# Reading the interface between a minibinder and an antirestriction protein

Our target was an antirestriction protein, with this sequence: MVDTLSPVVTATKLTGHSRMCAIPRYFSAYMGAVEPAIYSVMGEWCGDYTGAYWHFFKLSNGGFFMAPDLQEPIELQNVQNYASEKVSQEAAGIALCLVAYNRLVWKYRDPVFDSAFHKLREYALEHREMESIFRLID

We began from this 83-residue minibinder: MSEREERRRREREEMEERFREAYEKAKEEYPEAGVTYEEVEKRFFAALEVAISRDGEFGFSSFSESEIIALVLVIIEDMLEEQ

Co-folded model of the target and the binder:
């Protein structure tokens, strides 16, 4: 028997004031470290990356991710596990942020990054590109 | 007082001035808010000190003015939600 009131994690694009305040809202004073960590993973996985606008998303479970505004499909190759995937902007952002949050967990040892990781992982498990996301981050 | 401690103190004092300017800008968006300068300042520096204590390469100079303003806004908004 399935509980019909169980929440489905949804993503909402942030604009204006909510976008401006998103990173400090989710990461407090670590705000200066978060975007560079994500850009670093993107640079490692996409040799042609020279910068982009990034869409910010809040998750209904309290999570956050950002996704590159690049022409789809976005080709990513994880240099550590050799996974190669062509993905949407959202799937790229999810995979990149999961890796970045994990690196930040080990760098700062602050639960904020572990919480961010798990909340985004909940969304990733429901995503239509789940298999590509999890192959990339494995 | 060591050179490192003196440098940290000077950087803290510089950030206090930067915070004042950011608070004034952020308060313009919430002119009727029942927050005090001292309470917002306390929360701001508590947050920065946590990050700095966990990374020796992180310092008060690591933050841009736009980041400081956004953090102050978030703090004020959190305080208003607590009321």
């Amino acid at each position: 028997m399935v509980d019909t009131l169980s929440p489905v994690v949804t993503a909402t694009k942030l604009t204006g004031h909510s976008r401006m305040c998103a990173i400090p809202r989710y990461f407090s004073a670590y705000m200066g470290a978060v975007e560079p960590a994500i850009y670093s993973v993107m640079g490692e996985w996409c040799g042609d990356y020279t910068g982009a606008y990034w869409h910010f998303f809040k998750l209904s479970n309290g999570g956050f991710f950002m996704a590159p505004d690049l022409q789809e499909p976005i080709e990513l190759q994880n240099v550590q596990n050799y996974a190669s995937e062509k993905v949407s902007q959202e799937a790229a952002g999810i995979a990149l942020c999961l890796v970045a949050y994990n690196r930040l967990v080990w760098k700062y040892r602050d639960p904020v990054f572990d919480s961010a990781f798990h909340k985004l992982r909940e969304y990733a498990l429901e995503h239509r590109e789940m298999e590509s996301i999890f192959r990339l981050i494995d | 007082m060591s050179e490192r401690e003196e440098r940290r103190r000077r950087e803290r004092e510089e950030m206090e001035e930067r915070f004042r300017e950011a608070y004034e800008k952020a308060k313009e968006e919430y002119p009727e808010a029942g927050v005090t300068y001292e309470e917002v300042e306390k929360r701001f520096f508590a947050a920065l000190e946590v990050a700095i204590s966990r990374d020796g390469e992180f310092g008060f100079s690591s933050f841009s003015e736009s980041e400081i303003i956004a953090l102050v806004l978030v703090i004020i908004e959190d305080m208003l939600e607590e009321q």

The site took in a helical stretch of the target from His17 to Arg25, the segment from Ser28 to Glu35, and a patch from Lys107 to Pro111. The binder met it mainly with helix 2, helix 3 and the loop between them.

Every structure and outcome here came from a prediction model, so take them as plausible estimates rather than measurements. Each trial swapped binder residues in the baseline, meaning the best design up to that point.

## Around the target's Met31 and Tyr108

We started with Glu67Gln, in helix 3, where the glutamate lay against the target's Met31. Of the two designs, the variant was the better predicted binder, and it became the baseline. Glutamine kept the same contact. Shedding a negative charge beside a greasy methionine, with the target's Glu35 nearby, may have been what helped.

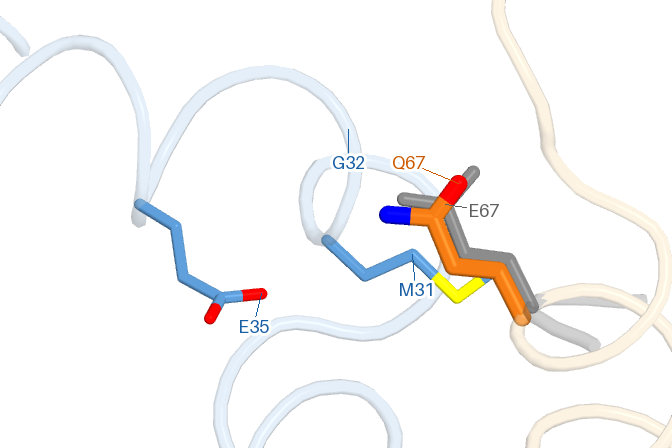
Glu67Gln near the target's Met31, Gly32 and Glu35, with the old side chain gray, the new one orange and target residues blue. Only one of the repeated predictions is pictured each time, with dashes for its possible hydrogen bonds; a bond that most other predictions lack is treated as absent in the text.

Next came Asp55Ser/Phe58Tyr, both in the loop. Asp55 had a salt bridge to the target's Lys107 and a hydrogen bond to its Tyr108, while Phe58 rested on its Gly32. The predicted outlook for binding was negative, so the baseline stayed. Serine still touched Tyr108 but made neither polar link, and tyrosine only grazed the target. Binder Glu57 picked up Lys107, apparently without making up the loss. Either swap could have been responsible.

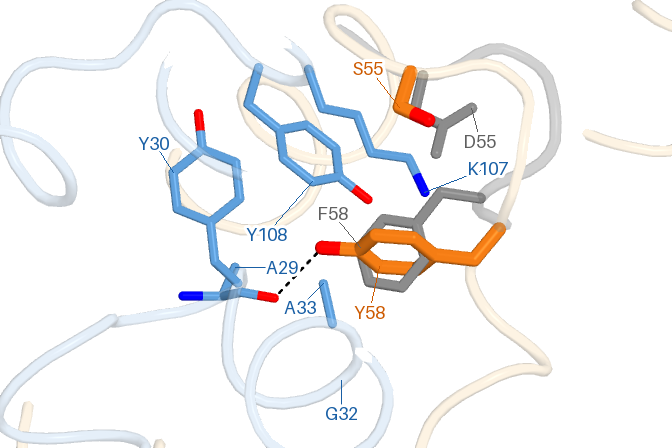
Asp55Ser/Phe58Tyr with the target's Ala29, Tyr30, Gly32, Ala33, Lys107 and Tyr108.

Arg54Trp changed a helix 2 residue that formed a salt bridge with the target's Asp110 and a hydrogen bond to the backbone of its Arg109. Modelled binding suffered badly, and we kept arginine. Tryptophan lay against target residues 108 to 110, but both bonds vanished, as did the link from binder Asp55 to Lys107. This patch seemed to value charge pairing over bulk.

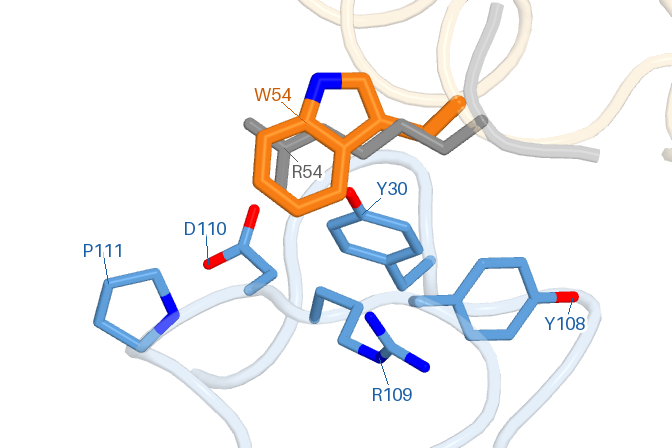
Arg54Trp beside the target's Tyr30, Tyr108, Arg109, Asp110 and Pro111.

Then we had Val50Met/Leu71Glu. Val50, in helix 2, just brushed the target's Tyr30; Leu71, in helix 3, sat on its Pro24, Ser28 and Met31. Introduced together, these swaps were predicted to impair binding severely, and were dropped. Methionine stayed peripheral, glutamate lost Ser28, and binder Leu48 came off the target's Ala29. A charge on that largely nonpolar surface was the likelier culprit, though it was never tried alone.

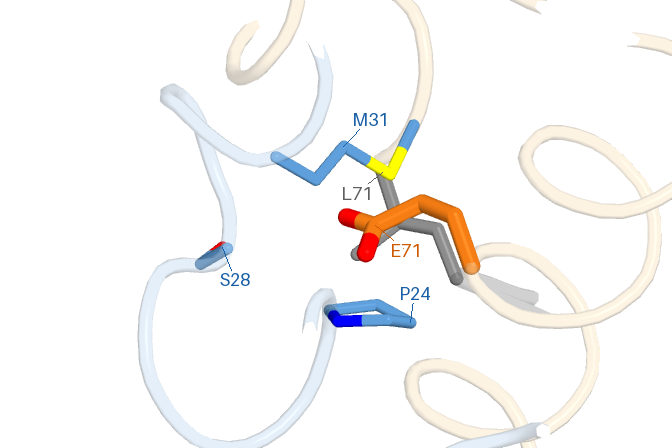
Leu71Glu against the target's Pro24, Ser28 and Met31.

## Across the site, from the target's His17 to its Gly32

In Glu29Arg/Phe63Ile, the helix 1 glutamate had only skimmed the target's His17, and the loop phenylalanine leaned on its Met31. Between baseline and variant, the prediction favored the variant, so both swaps were carried forward. Arginine lay along His17 and hydrogen-bonded to it, while isoleucine held on to Met31. Binder Gln67 also gained a hydrogen bond to the Met31 backbone, although Asp55 lost its bond to Tyr108. The new hold on His17 plausibly helped, but this trial could not divide the credit.

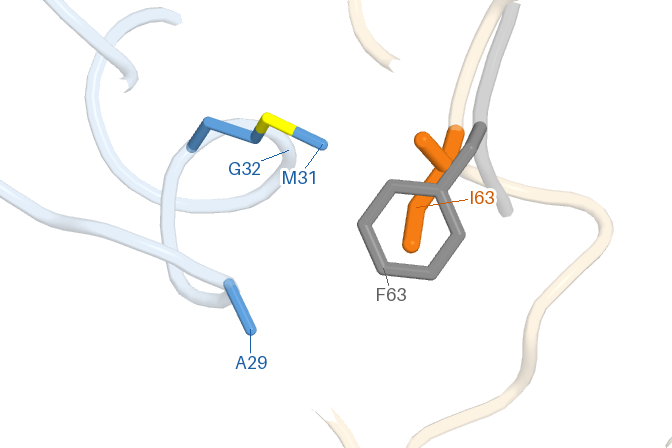
Phe63Ile near the target's Ala29, Met31 and Gly32.

Ala70Phe/Asp78Asn altered two places on helix 3. Ala70 nestled against the target's Met20, Cys21 and Pro24, and Asp78 formed a salt bridge with its Arg25. The computed outlook was strongly negative, and neither swap was kept. Phenylalanine lost Pro24, asparagine lost the salt bridge, and binder Arg29 and Leu73 loosened their hold on His17. Crowding, the missing charge, or both could explain it.

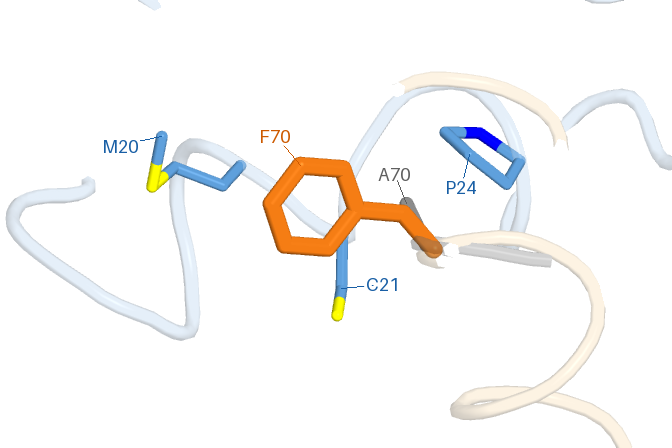
Ala70Phe against the target's Met20, Cys21 and Pro24.

Back in the loop, we tried Phe58Arg. By then the ring made only glancing contact with the target's Ala29 and Tyr108. Predicted binding suffered, so phenylalanine stayed. Arginine found no lasting partner, and binder Arg54 slipped off Tyr108. Since tyrosine had also been part of a setback here, a wholly nonpolar ring may have suited this spot best.

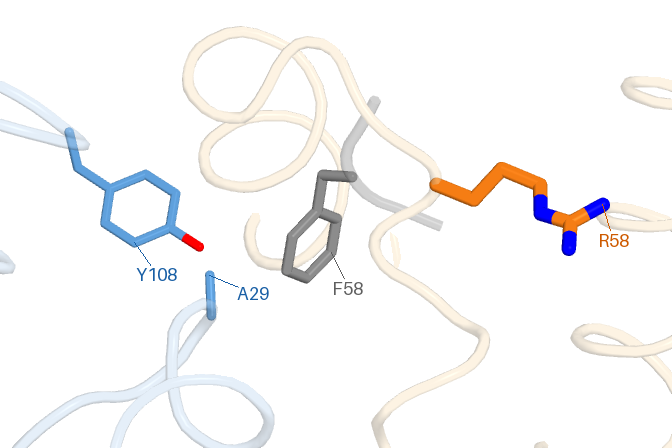
Phe58Arg with the target's Ala29 and Tyr108.

For Ala47Pro/Gln67Leu, recall that Gln67 touched the target's Met31 and hydrogen-bonded to its backbone. Ala47, in helix 2, lay at the fringe of the target's Ser28 and Ala29. The pair had essentially no effect on modelled binding, and the baseline stood. Proline remained marginal, while leucine gave up the hydrogen bond and spread onto the target's Ile23 and Pro24. Binder Arg54 also traded its bond to Arg109 for one to Tyr30. Gains and losses perhaps cancelled, which would fit position 67 simply preferring no charge.

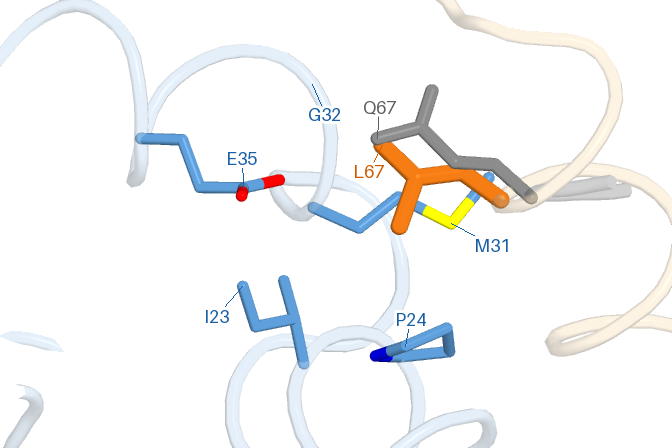
Gln67Leu among the target's Ile23, Pro24, Met31, Gly32 and Glu35.

## The target's His17 helix and neighboring Met31

Arg29Leu replaced the binder arginine that lay along the target's His17 and hydrogen-bonded to it. Of the two designs, the baseline was expected to bind better, and it remained. Leucine made no stable contact, and binder Leu73 lost His17 too. Presumably leucine lacked both the reach and the polar tip.

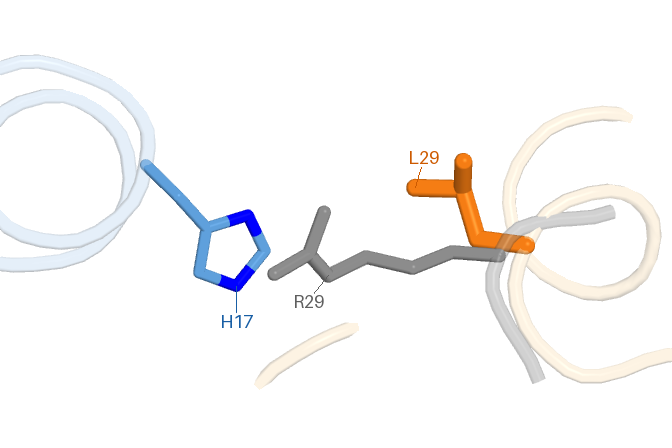
Arg29Leu beside the target's His17.

Val74Ala shortened a helix 3 side chain seated among the target's Cys21, Pro24 and Arg25. The predicted outlook was sharply negative, so valine was retained. Alanine reached only Arg25. Removing two methyl groups probably left a hollow in the middle of the interface.

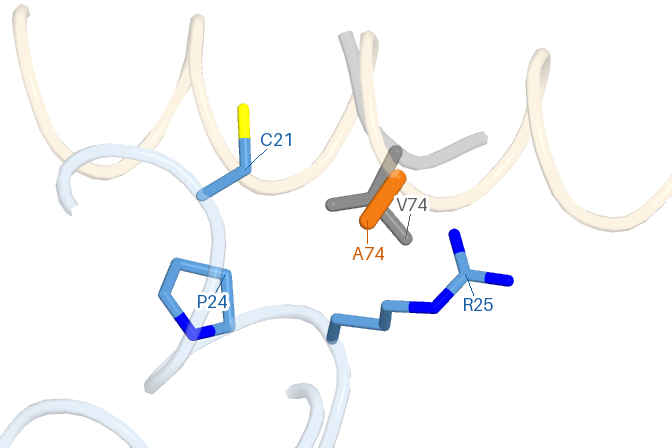
Val74Ala with the target's Cys21, Pro24 and Arg25.

Ile63Val trimmed the loop residue resting on the target's Met31. Computed binding was about unchanged, and isoleucine stayed. Valine still reached Met31, while binder Asp55 regained its hydrogen bond to Tyr108 and Phe58 returned to Gly32. Either branched side chain seemed sufficient, and the recovered contacts brought no clear benefit.

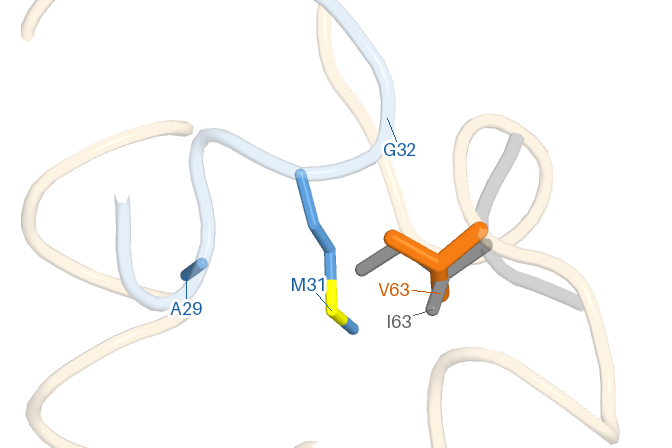
Ile63Val near the target's Ala29, Met31 and Gly32.

With Ala70Trp we returned to the alanine tucked against the target's Met20, Cys21 and Pro24. This swap was predicted to impair binding heavily, and was set aside. Tryptophan touched only Met20, and binder Leu73 came away from His17. Together with the phenylalanine trial, this suggested that a large ring here wedged the two helices apart.

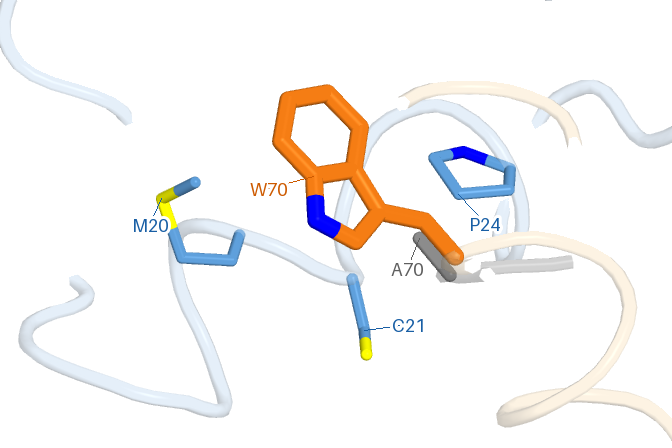
Ala70Trp against the target's Met20, Cys21 and Pro24.

Arg29Met put a flexible, uncharged chain in place of the arginine bonded to the target's His17. The baseline was the better predicted binder, and we stayed with it. Like leucine, methionine never settled on the target, and binder Leu73 again lost His17. Flexibility apparently could not stand in for arginine's long reach and hydrogen bond.

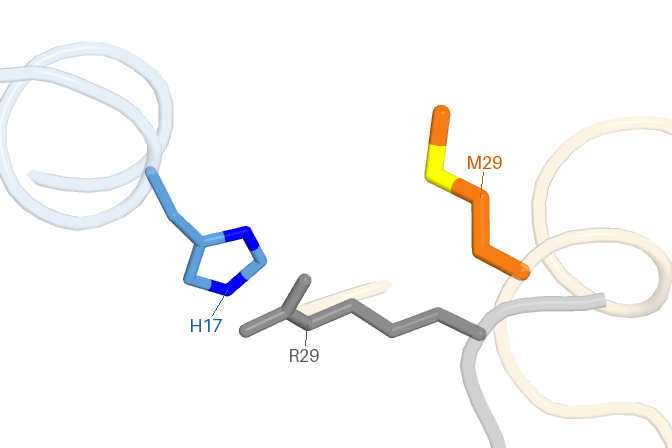
Arg29Met beside the target's His17.

## The target's Pro24 surface and the binder's periphery

Leu71Phe changed the helix 3 residue covering the target's Pro24, Ser28 and Met31. The modelled outlook was positive, and this became the baseline. Phenylalanine touched the same residues. In the binder's loop, Phe58 settled on Tyr108 as Arg54 left it, and Ser62 met Gly32. The contacts alone did not explain the gain, but a broad ring may have covered proline and methionine more fully, consistent with the poor showing of the glutamate variant.

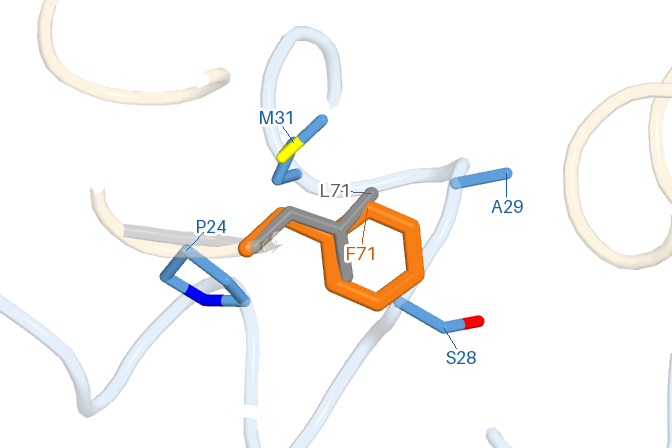
Leu71Phe over the target's Pro24, Ser28, Ala29 and Met31.

Glu21Val/Ala33His involved the binder's helix 1 and the loop after it, where neither residue had a regular target partner. Predicted binding was largely unaffected, and the swaps were not adopted. The new residues made no lasting contact either, so these positions probably lay too far away to matter.

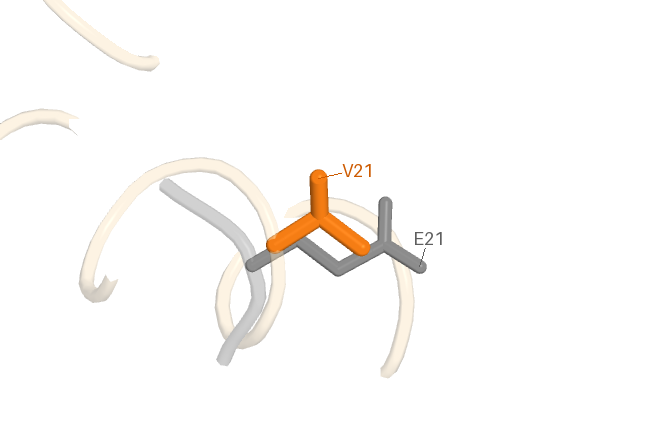
Glu21Val on the binder, with no target residue close enough to be drawn.

Glu81Ala removed a charge near the end of helix 3, from a residue with no persistent target contact. It had little effect on computed binding, so the baseline held. Alanine was equally out of touch, which suggested that this charge contributed little to the interface.

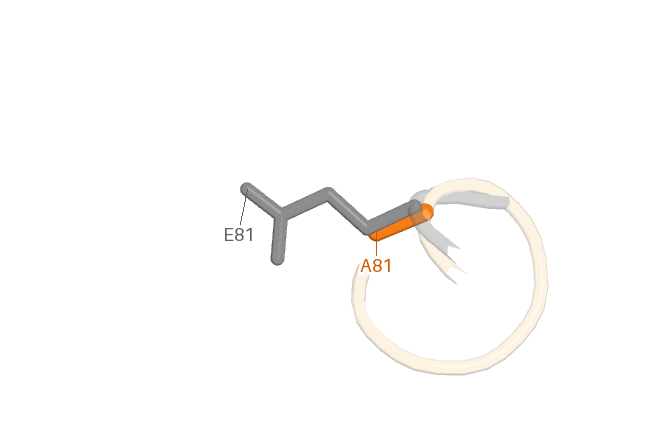
Glu81Ala on the binder, with no target residue close enough to be drawn.

## The whole interface

The best design carried Glu29Arg/Phe63Ile/Glu67Gln/Leu71Phe. It was predicted to bind far better than the start, with a confidently modelled interface.

Here is its sequence: MSEREERRRREREEMEERFREAYEKAKERYPEAGVTYEEVEKRFFAALEVAISRDGEFGFSSISESQIIAFVLVIIEDMLEEQ

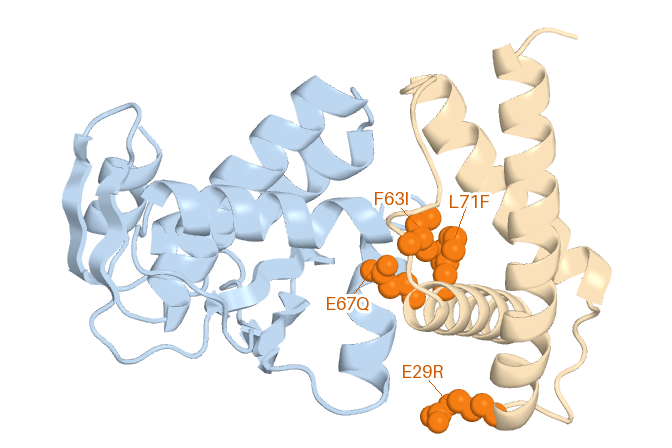
The final complex, with the target pale blue, the binder pale orange and the side chains that differ from the start as orange spheres.

So what did this target want? The predictions favored a closely fitted, nonpolar center on the binder's helix 3: a small alanine at 70 against the target's Met20 and Cys21, valine at 74 against Cys21 and Pro24, and phenylalanine at 71 over Pro24 and Met31. Beside Met31 they favored an uncharged residue at 67 and accepted isoleucine or valine at 63, with phenylalanine preferred at 58 near Tyr108.

Around that center, they favored binder arginines at 29, for the target's His17, and at 54, for its Asp110 and the Arg109 backbone. Binder Glu77 and Asp78 paired with the target's Arg25, and Asp55 lay on Tyr108, though none of these was tested alone. The predictions argued against large rings at 70, shrinking 74, nonpolar replacements for either arginine, and negative charge at 67 or, probably, 71.